The target is the tail assembly chaperone gp38 from Yersinia.

Target sequence: MVYYSATLNGFIPAEWRFDGTYNINTWPGDAVLLSDKESDKYWKVTPAGGKVLGSVSGRPAWVDIPPITIDELIYCAVQNKRVRKEVADSEIDWRQDAVDAEEASKKEISELAAWKKYRVALMRIDISKAPDINWPESPNVA

Starting minibinder sequence: MSERERYLARMYLTLINIAERAAKYGLSEKQIKTLREDAYYAVRSFADDDDYEEAEEIFFRLIRIFRRKR

Co-folded model of the target and the binder:
């Protein structure tokens, strides 16, 4: 058995309600228990083309995938830039410390310069141009 | 915008919202995993392993960022 929450637009296994996984502060107040038929139709089911999971009257339904607005695209770009900046700051901070302590290797000095160049390019990105953003390539790609 | 691009963009929006909620309410790894899996099911016809790996990395970095901001 499973709950659906329109607020989450997602599902919670029913045994998680009272086993300590959720509490009064984290349990979604709009959760509704699904029948076996509803659960089989929506829970862990890939939508048909052009459809996504949505909510009608607080219950799950297959709805047309809504167009993504420019504000939503800008919001995604803001978060992506924030994530990329955090990575760059972390990679720069310890390498700069190594340089300042006169303990940096030649490799670390070269990487520091590359990360600084990356961060400069990142900060020059115009978020309002989303989704047409050319993200700079990260120096430390795994 | 292609169908694949629409689904992936919608997935990323969903993951950002999950990260915000997880930070706000202090959700556990178990709670977060189930919400992420719901988001991943929506794109299974279009996403590959690289898409999921990228999404996971972005998601967990966002949770850390949001937790620092409160």
């Amino acid at each position: 058995m499973v709950y659906y929450s329109a607020t989450l637009n997602g599902f919670i296994p029913a045994e998680w309600r009272f086993d300590g996984t959720y509490n009064i502060n984290t349990w979604p107040g709009d959760a509704v228990l699904l029948s076996d038929k509803e659960s089989d139709k929506y829970w862990k089911v890939t939508p048909a083309g052009g459809k996504v999971l949505g909510s009608v009257s607080g219950r799950p339904a297959w709805v047309d995938i809504p167009p993504i607005t420019i504000d939503e695209l800008i919001y995604c770009a803001v978060q992506n830039k924030r994530v990329r900046k955090e990575v760059a700051d972390s990679e720069i901070d310890w390498r700069q410390d190594a340089v300042d302590a006169e303990e940096a290797s030649k490799k670390e000095i070269s990487e520091l310069a590359a990360w600084k160049k990356y961060r400069v390019a990142l900060m020059r990105i115009d978020i309002s141009k989303a989704p047409d953003i050319n993200w700079p390539e990260s120096p430390n790609v795994a | 915008m292609s169908e694949r691009e629409r689904y992936l963009a919608r997935m990323y929006l969903t993951l950002i919202n999950i990260a915000e909620r997880a930070a706000k309410y202090g959700l556990s790894e178990k709670q977060i995993k189930t919400l992420r899996e719901d988001a991943y099911y929506a794109v299974r016809s279009f996403a590959d392993d690289d898409d999921y790996e990228e999404a996971e990395e972005i998601f967990f970095r966002l949770i850390r960022i949001f937790r620092r901001k409160r």

All structures and binding outcomes here are predictions drawn from computer models of the interface, not measurements.

What does I16->R/A42->P do to the starting design?

It is predicted to be strongly deleterious. In the binder's first helix, I16 rests against target Y75, C76 and Q79, while A42 in the second helix grazes target P47. The variant cannot be placed reliably on the target. A charge in a snug site or a proline disrupting the helix could each be responsible. The starting design remains the current lead.

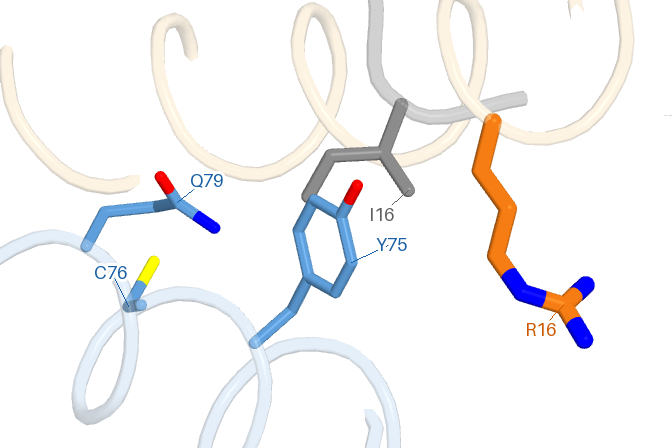
I16->R near target Y75, C76 and Q79, with the old side chain gray, the new one orange and target residues blue. Each close-up shows one of several predicted models, with close polar atoms joined by dashes; a bond that most other predictions lack is treated as absent in the text.

How does K30->R/Q31->P fare, early in the second helix?

The pair is predicted to be strongly beneficial. R30 preserves lysine's contacts with target W16 and T21, including the hydrogen bond to T21, and adds a salt bridge to D19. P31 gives up a hydrogen bond to the T21 backbone but still lies against T21 and Y22. The salt bridge may help, and proline often suits a helix's first turn, though neither substitution is tested alone. Both enter the current lead.

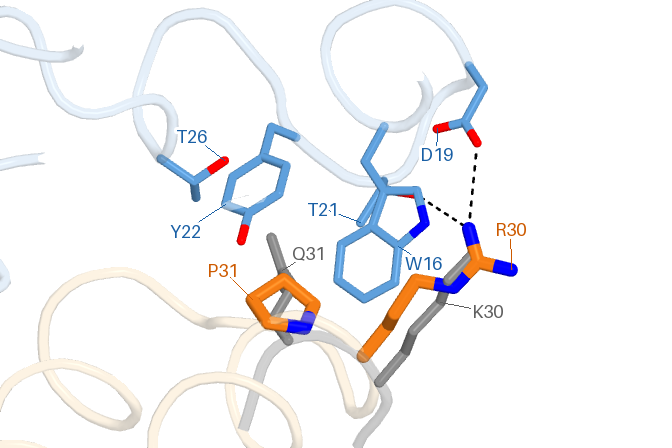
K30->R/Q31->P beside target W16, D19, T21 and Y22.

What about R30->F/A42->M in the same helix?

This variant is predicted to be deleterious and is dropped. F30 still touches target W16 but loses the links to D19 and T21. M42 reaches further than alanine, meeting target P47, L53 and W62. The lost polar contacts may outweigh that extra packing, but the effects cannot be separated.

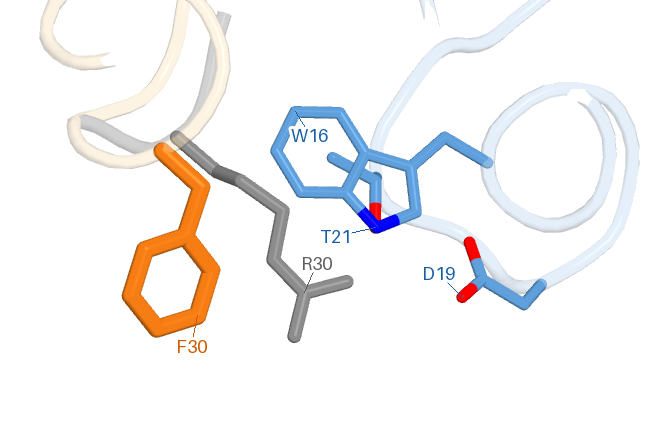
R30->F beside target W16, D19 and T21.

What follows from R21->V/L35->W?

A strongly deleterious effect is predicted, so the current lead stands. Binder R21 in the first helix and L35 in the second both touch target L8, and after the substitutions no dependable binding arrangement emerges. Tryptophan may crowd this spot, while valine is short and less comfortable in a helix.

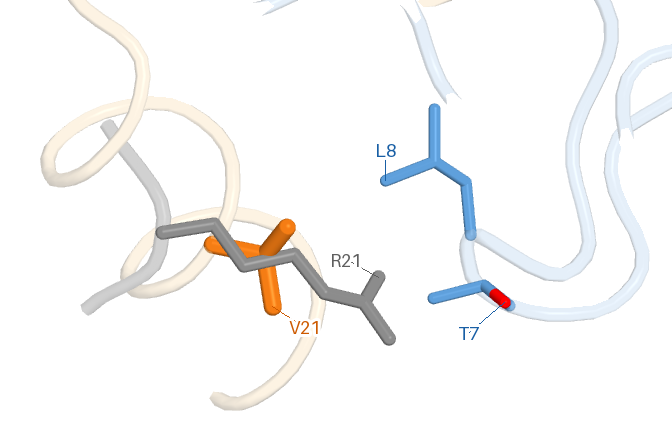
R21->V near target T7 and L8.

How does Y41->A/R64->K compare with the current lead?

It is predicted to be deleterious and is set aside. In the second helix, Y41 leans on target K44, whereas alanine only brushes T46 and P47. In the third, R64 lightly touches target E86, and lysine finds no lasting partner. Binder Y7 also shifts from target V52 toward G50. Losing the ring seems the likelier cost, though that is not isolated.

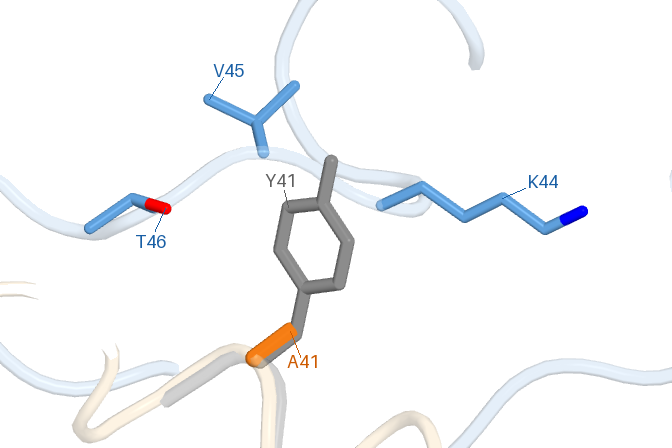
Y41->A near target K44, V45 and T46.

What happens with R30->Y/T34->W in the second helix?

The prediction is strongly deleterious, and neither is kept. Y30 retains target W16 but loses D19 and T21. T34 touches W16, and tryptophan extends this to target P13, W43 and K44. Elsewhere, binder P31 gains W16, while E20 loses its hydrogen bond to target Y75. The added bulk may shift the binder, and a ring at 30 again fails to reproduce arginine's polar links.

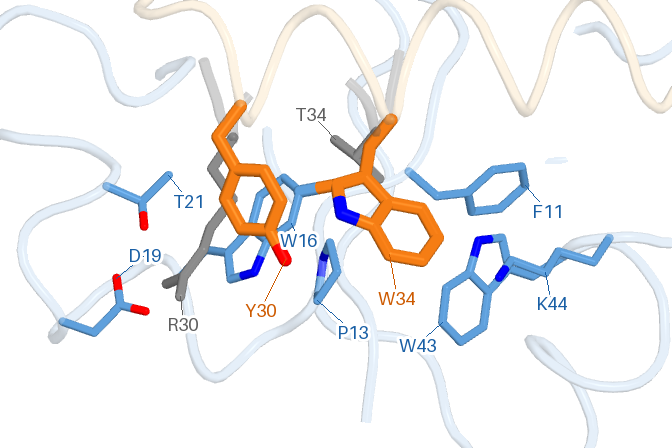
T34->W/R30->Y near target P13, W16, D19, T21, W43 and K44.

What is the effect of F46->H, in the loop after the second helix?

It is predicted to be deleterious, so phenylalanine stays. Neither side chain touches the target consistently, and binder Y7 even gains contact with target G50. The contacts do not explain this result, though an effect on the binder's own fold is possible.

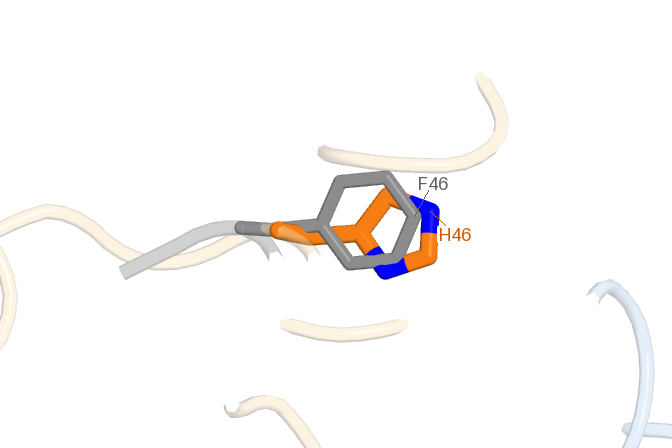
F46->H, with no target residue close enough to be shown.

And R6->F, in the first helix?

This substitution is predicted to be deleterious and is not retained. Arginine only skims target I65, whereas phenylalanine settles against I65, P67 and I68. The backbone of binder Y41 gains a hydrogen bond to target T46, but neighboring the new ring, binder Y7 loses target V52. The new packing may come at that tyrosine's expense.

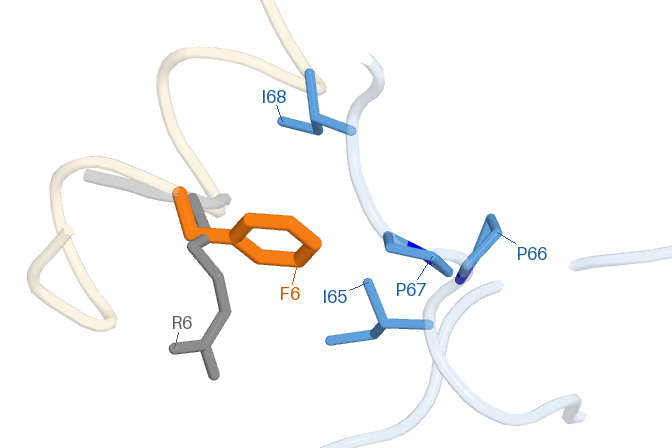
R6->F beside target I65, P66, P67 and I68.

Where does Y7->W/R61->K leave the design?

The model predicts a deleterious effect, leaving the current lead unchanged. In the first helix, W7 touches target V52 and I65 as tyrosine does, but lacks its hydrogen bonds to the backbone of G50 and K51. In the third, K61 keeps arginine's contacts with target V83 and V87. The missing tyrosine hydroxyl is thus the likelier cause.

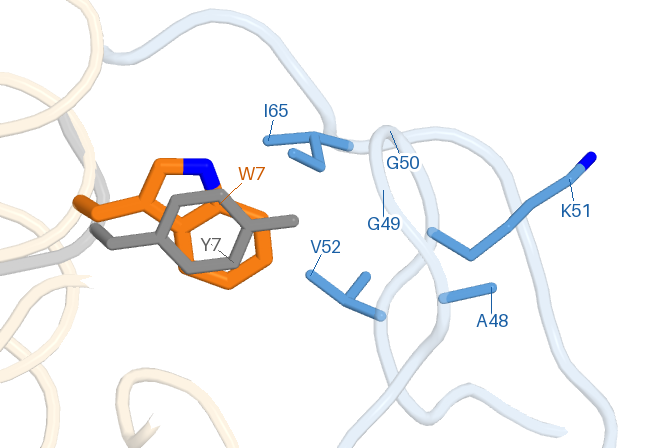
Y7->W near target G50, K51, V52 and I65.

What does Y41->K do on its own?

It is predicted to be strongly deleterious and is discarded. Lysine makes only glancing contact with target K44 and T46, and its charge may be unwelcome beside K44. The effects spread: binder Y7 loses target V52 and its hydrogen bond to K51, and L27 loses T26. Binder M1 picks up target L73 and P131, and Y25 picks up T7, suggesting that the whole binder shifts.

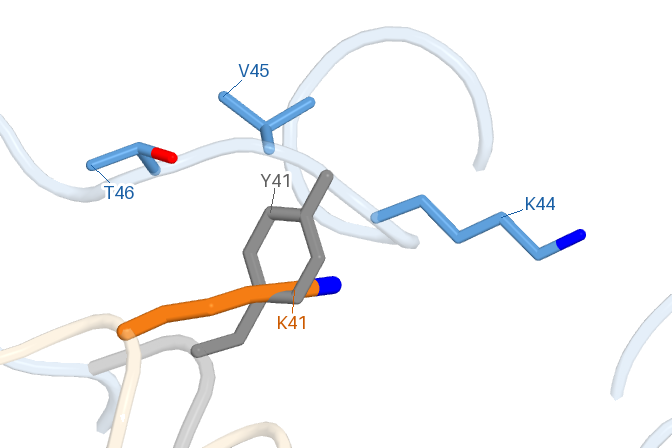
Y41->K near target K44, V45 and T46.

How does R10->M/R21->Q turn out in the first helix?

The predicted effect is deleterious, and the current lead holds. R10 forms hydrogen bonds to the backbone of target P66 and P67 and a salt bridge with E72. Methionine exchanges these for nonpolar contact with V52, P66 and I68, while Q21 still touches target L8. The lost polar network is a plausible cause, but position 21 may contribute.

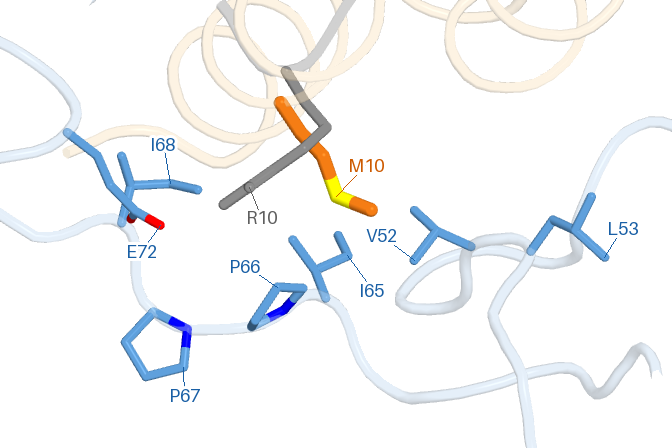
R10->M among target V52, P66, P67, I68 and E72.

What comes of R10->Y/P31->Y?

This pair is predicted to be deleterious and goes no further. Y10 forms a hydrogen bond to target N9 and touches V52 and P66, but forfeits arginine's backbone bonds and salt bridge. Y31 trades target T21 for L8 and I12 while keeping Y22, and binder R44 gains a hydrogen bond to target T46. As with methionine, the new contacts may not make up for losing R10.

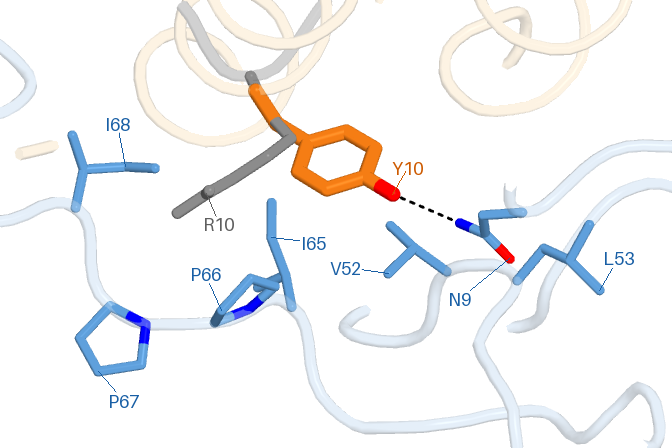
R10->Y near target N9, V52, P66 and P67.

What about R21->L alone?

A deleterious outcome is predicted, so arginine remains. Both side chains touch target L8, leaving the result unexplained by contacts. Arginine's length or charge may matter, which would also fit the variants carrying valine or glutamine here.

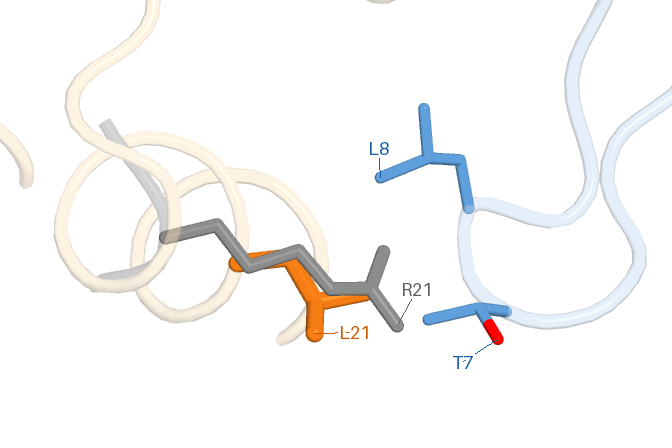
R21->L beside target T7 and L8.

What does A42->Q do in the second helix?

It is predicted to be beneficial. Where alanine just reaches target P47, glutamine lies against P47 and L53 and forms a hydrogen bond to the L53 backbone. Binder Y7 also gains contact with target G50, and the Y41 backbone bonds to target T46. Glutamine appears to fill the space while satisfying a backbone group, something methionine's side chain could not readily do. Q42 joins R30 and P31 in the current lead.

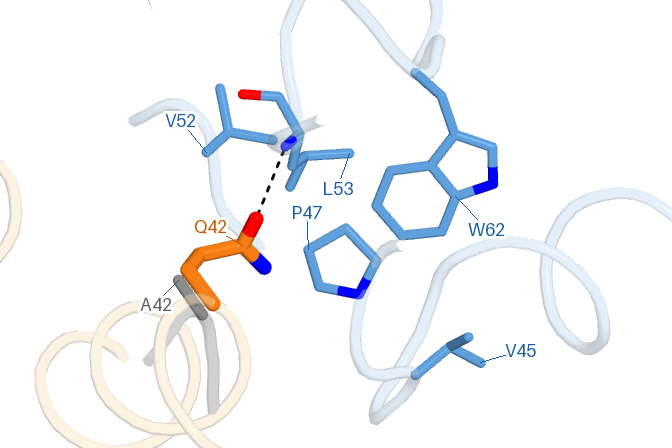
A42->Q near target V45, P47, L53 and W62.

How does T34->D/L62->F fare?

The variant is predicted to be strongly deleterious and is abandoned. D34 still touches target W16 but puts a charge beside its ring. In the third helix, L62 fits against target Q79 and V83, whereas phenylalanine only grazes Q79. Binder R10 also loses its bonds to the target's P66 and P67 backbone, and Y7 loses G50. Either substitution could be unseating the binder.

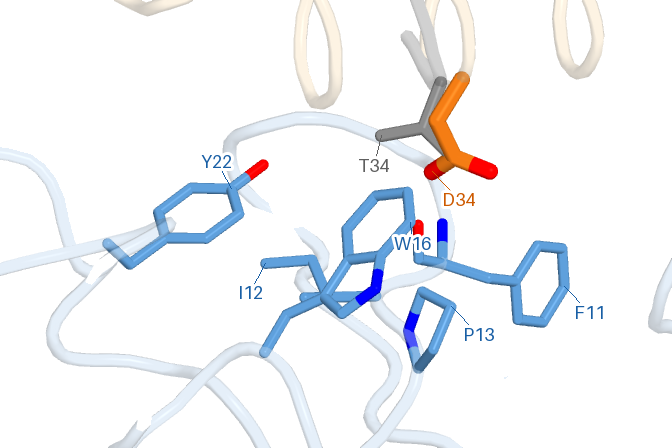
T34->D near target F11, P13, W16 and Y22.

What results from Y25->M/L35->F?

Its predicted effect is strongly deleterious, so the current lead stays. Late in the first helix, Y25 brushes target N25 and T26, while methionine sits more firmly on T26. F35 keeps leucine's contact with target L8, and binder R44 loses target T46. These small changes hardly explain the outcome, though both variants with a ring at 35 fare poorly, hinting at limited room.

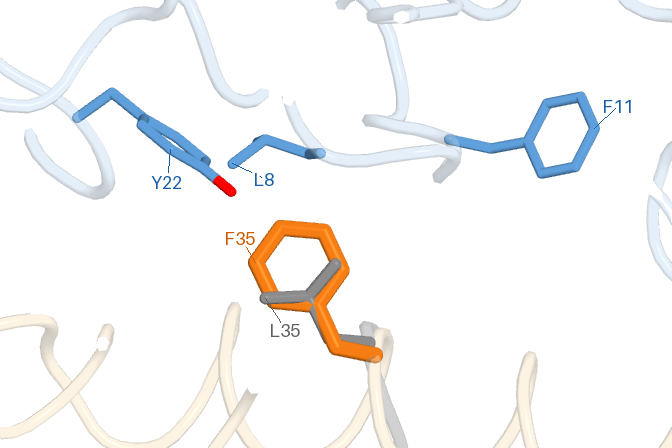
L35->F near target L8, F11 and Y22.

What happens with D38->Q, midway along the second helix?

Glutamine is predicted to be deleterious and is not adopted. Aspartate forms a hydrogen bond to the backbone of target F11. Glutamine instead bonds to the backbone of target Y42 and K44 and touches F11 and L53. Binder Y41 gains target V45, while R30 loses its packing against T21. The short, charged side chain seems to anchor this helix better despite touching less.

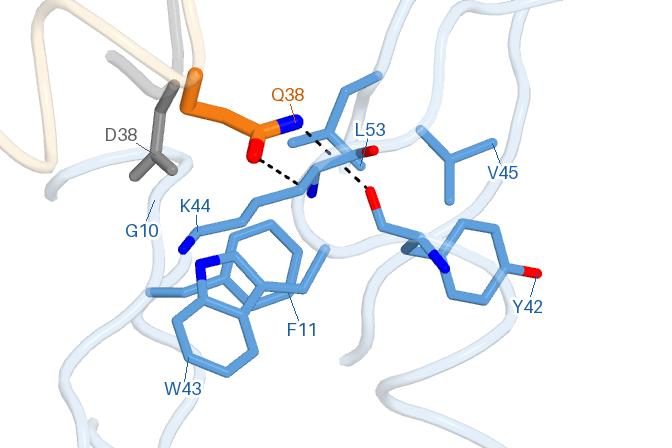
D38->Q among target F11, Y42, K44 and L53.

What is the effect of Y41->F?

It is predicted to be deleterious, so tyrosine is kept. Phenylalanine preserves both the contact with target K44 and the backbone hydrogen bond to T46, so contacts do not account for the difference. Together with the alanine and lysine variants, this suggests that the hydroxyl matters as well as the ring.

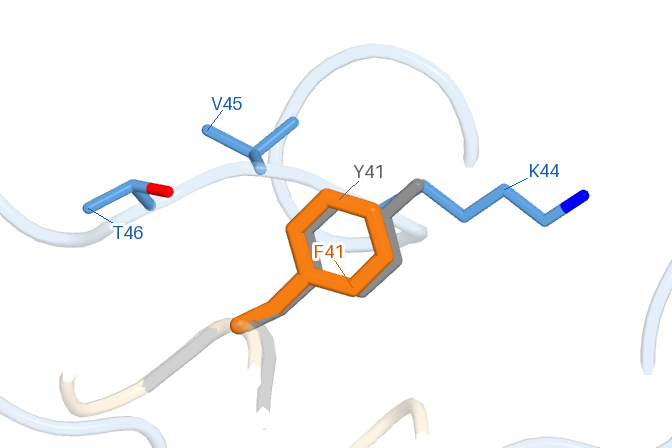
Y41->F beside target K44, V45 and T46.

Which design is best overall?

It carries K30->R/Q31->P/A42->Q, has a confidently modeled interface, and is predicted to bind far better than the starting design.

Final sequence: MSERERYLARMYLTLINIAERAAKYGLSERPIKTLREDAYYQVRSFADDDDYEEAEEIFFRLIRIFRRKR

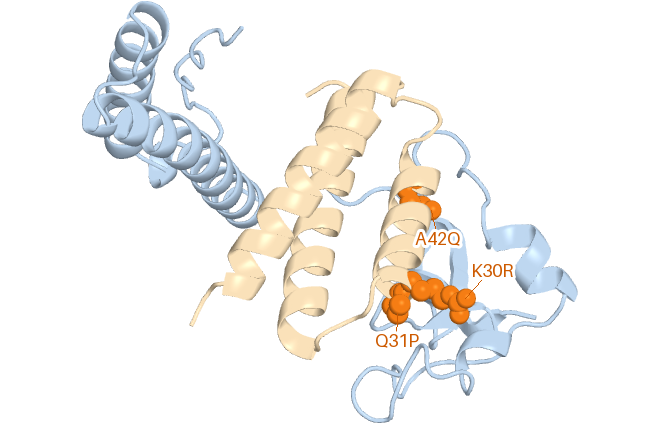
The whole final complex, with the target pale blue, the binder pale orange and side chains that differ from the start as orange spheres.

What does this target want from a binder?

The predictions favor side chains that combine packing with well-placed polar bonds, often to the target's backbone. In the binder's first helix, these are Y7 for target G50 and K51, and R10 for P66, P67 and E72. In the second, they are R30 for target D19 and T21, alongside P31, and Q42 for P47 and L53. A short D38 bonding to target F11 and a tyrosine at 41 against K44 are also preferred, as are binder R21 and F46, for less clear reasons.

Modestly sized binder I16, T34, L35 and L62 supply packing, although their replacements are only tested in pairs. The third helix also lies along target Q79, V83 and V87, with arginines pairing with E86.

The predictions disfavor trading polar anchors for hydrophobic bulk, adding rings at binder positions 6, 30, 34 or 35, and placing lysine beside target K44. Touching more of this target is not enough on its own to improve predicted binding.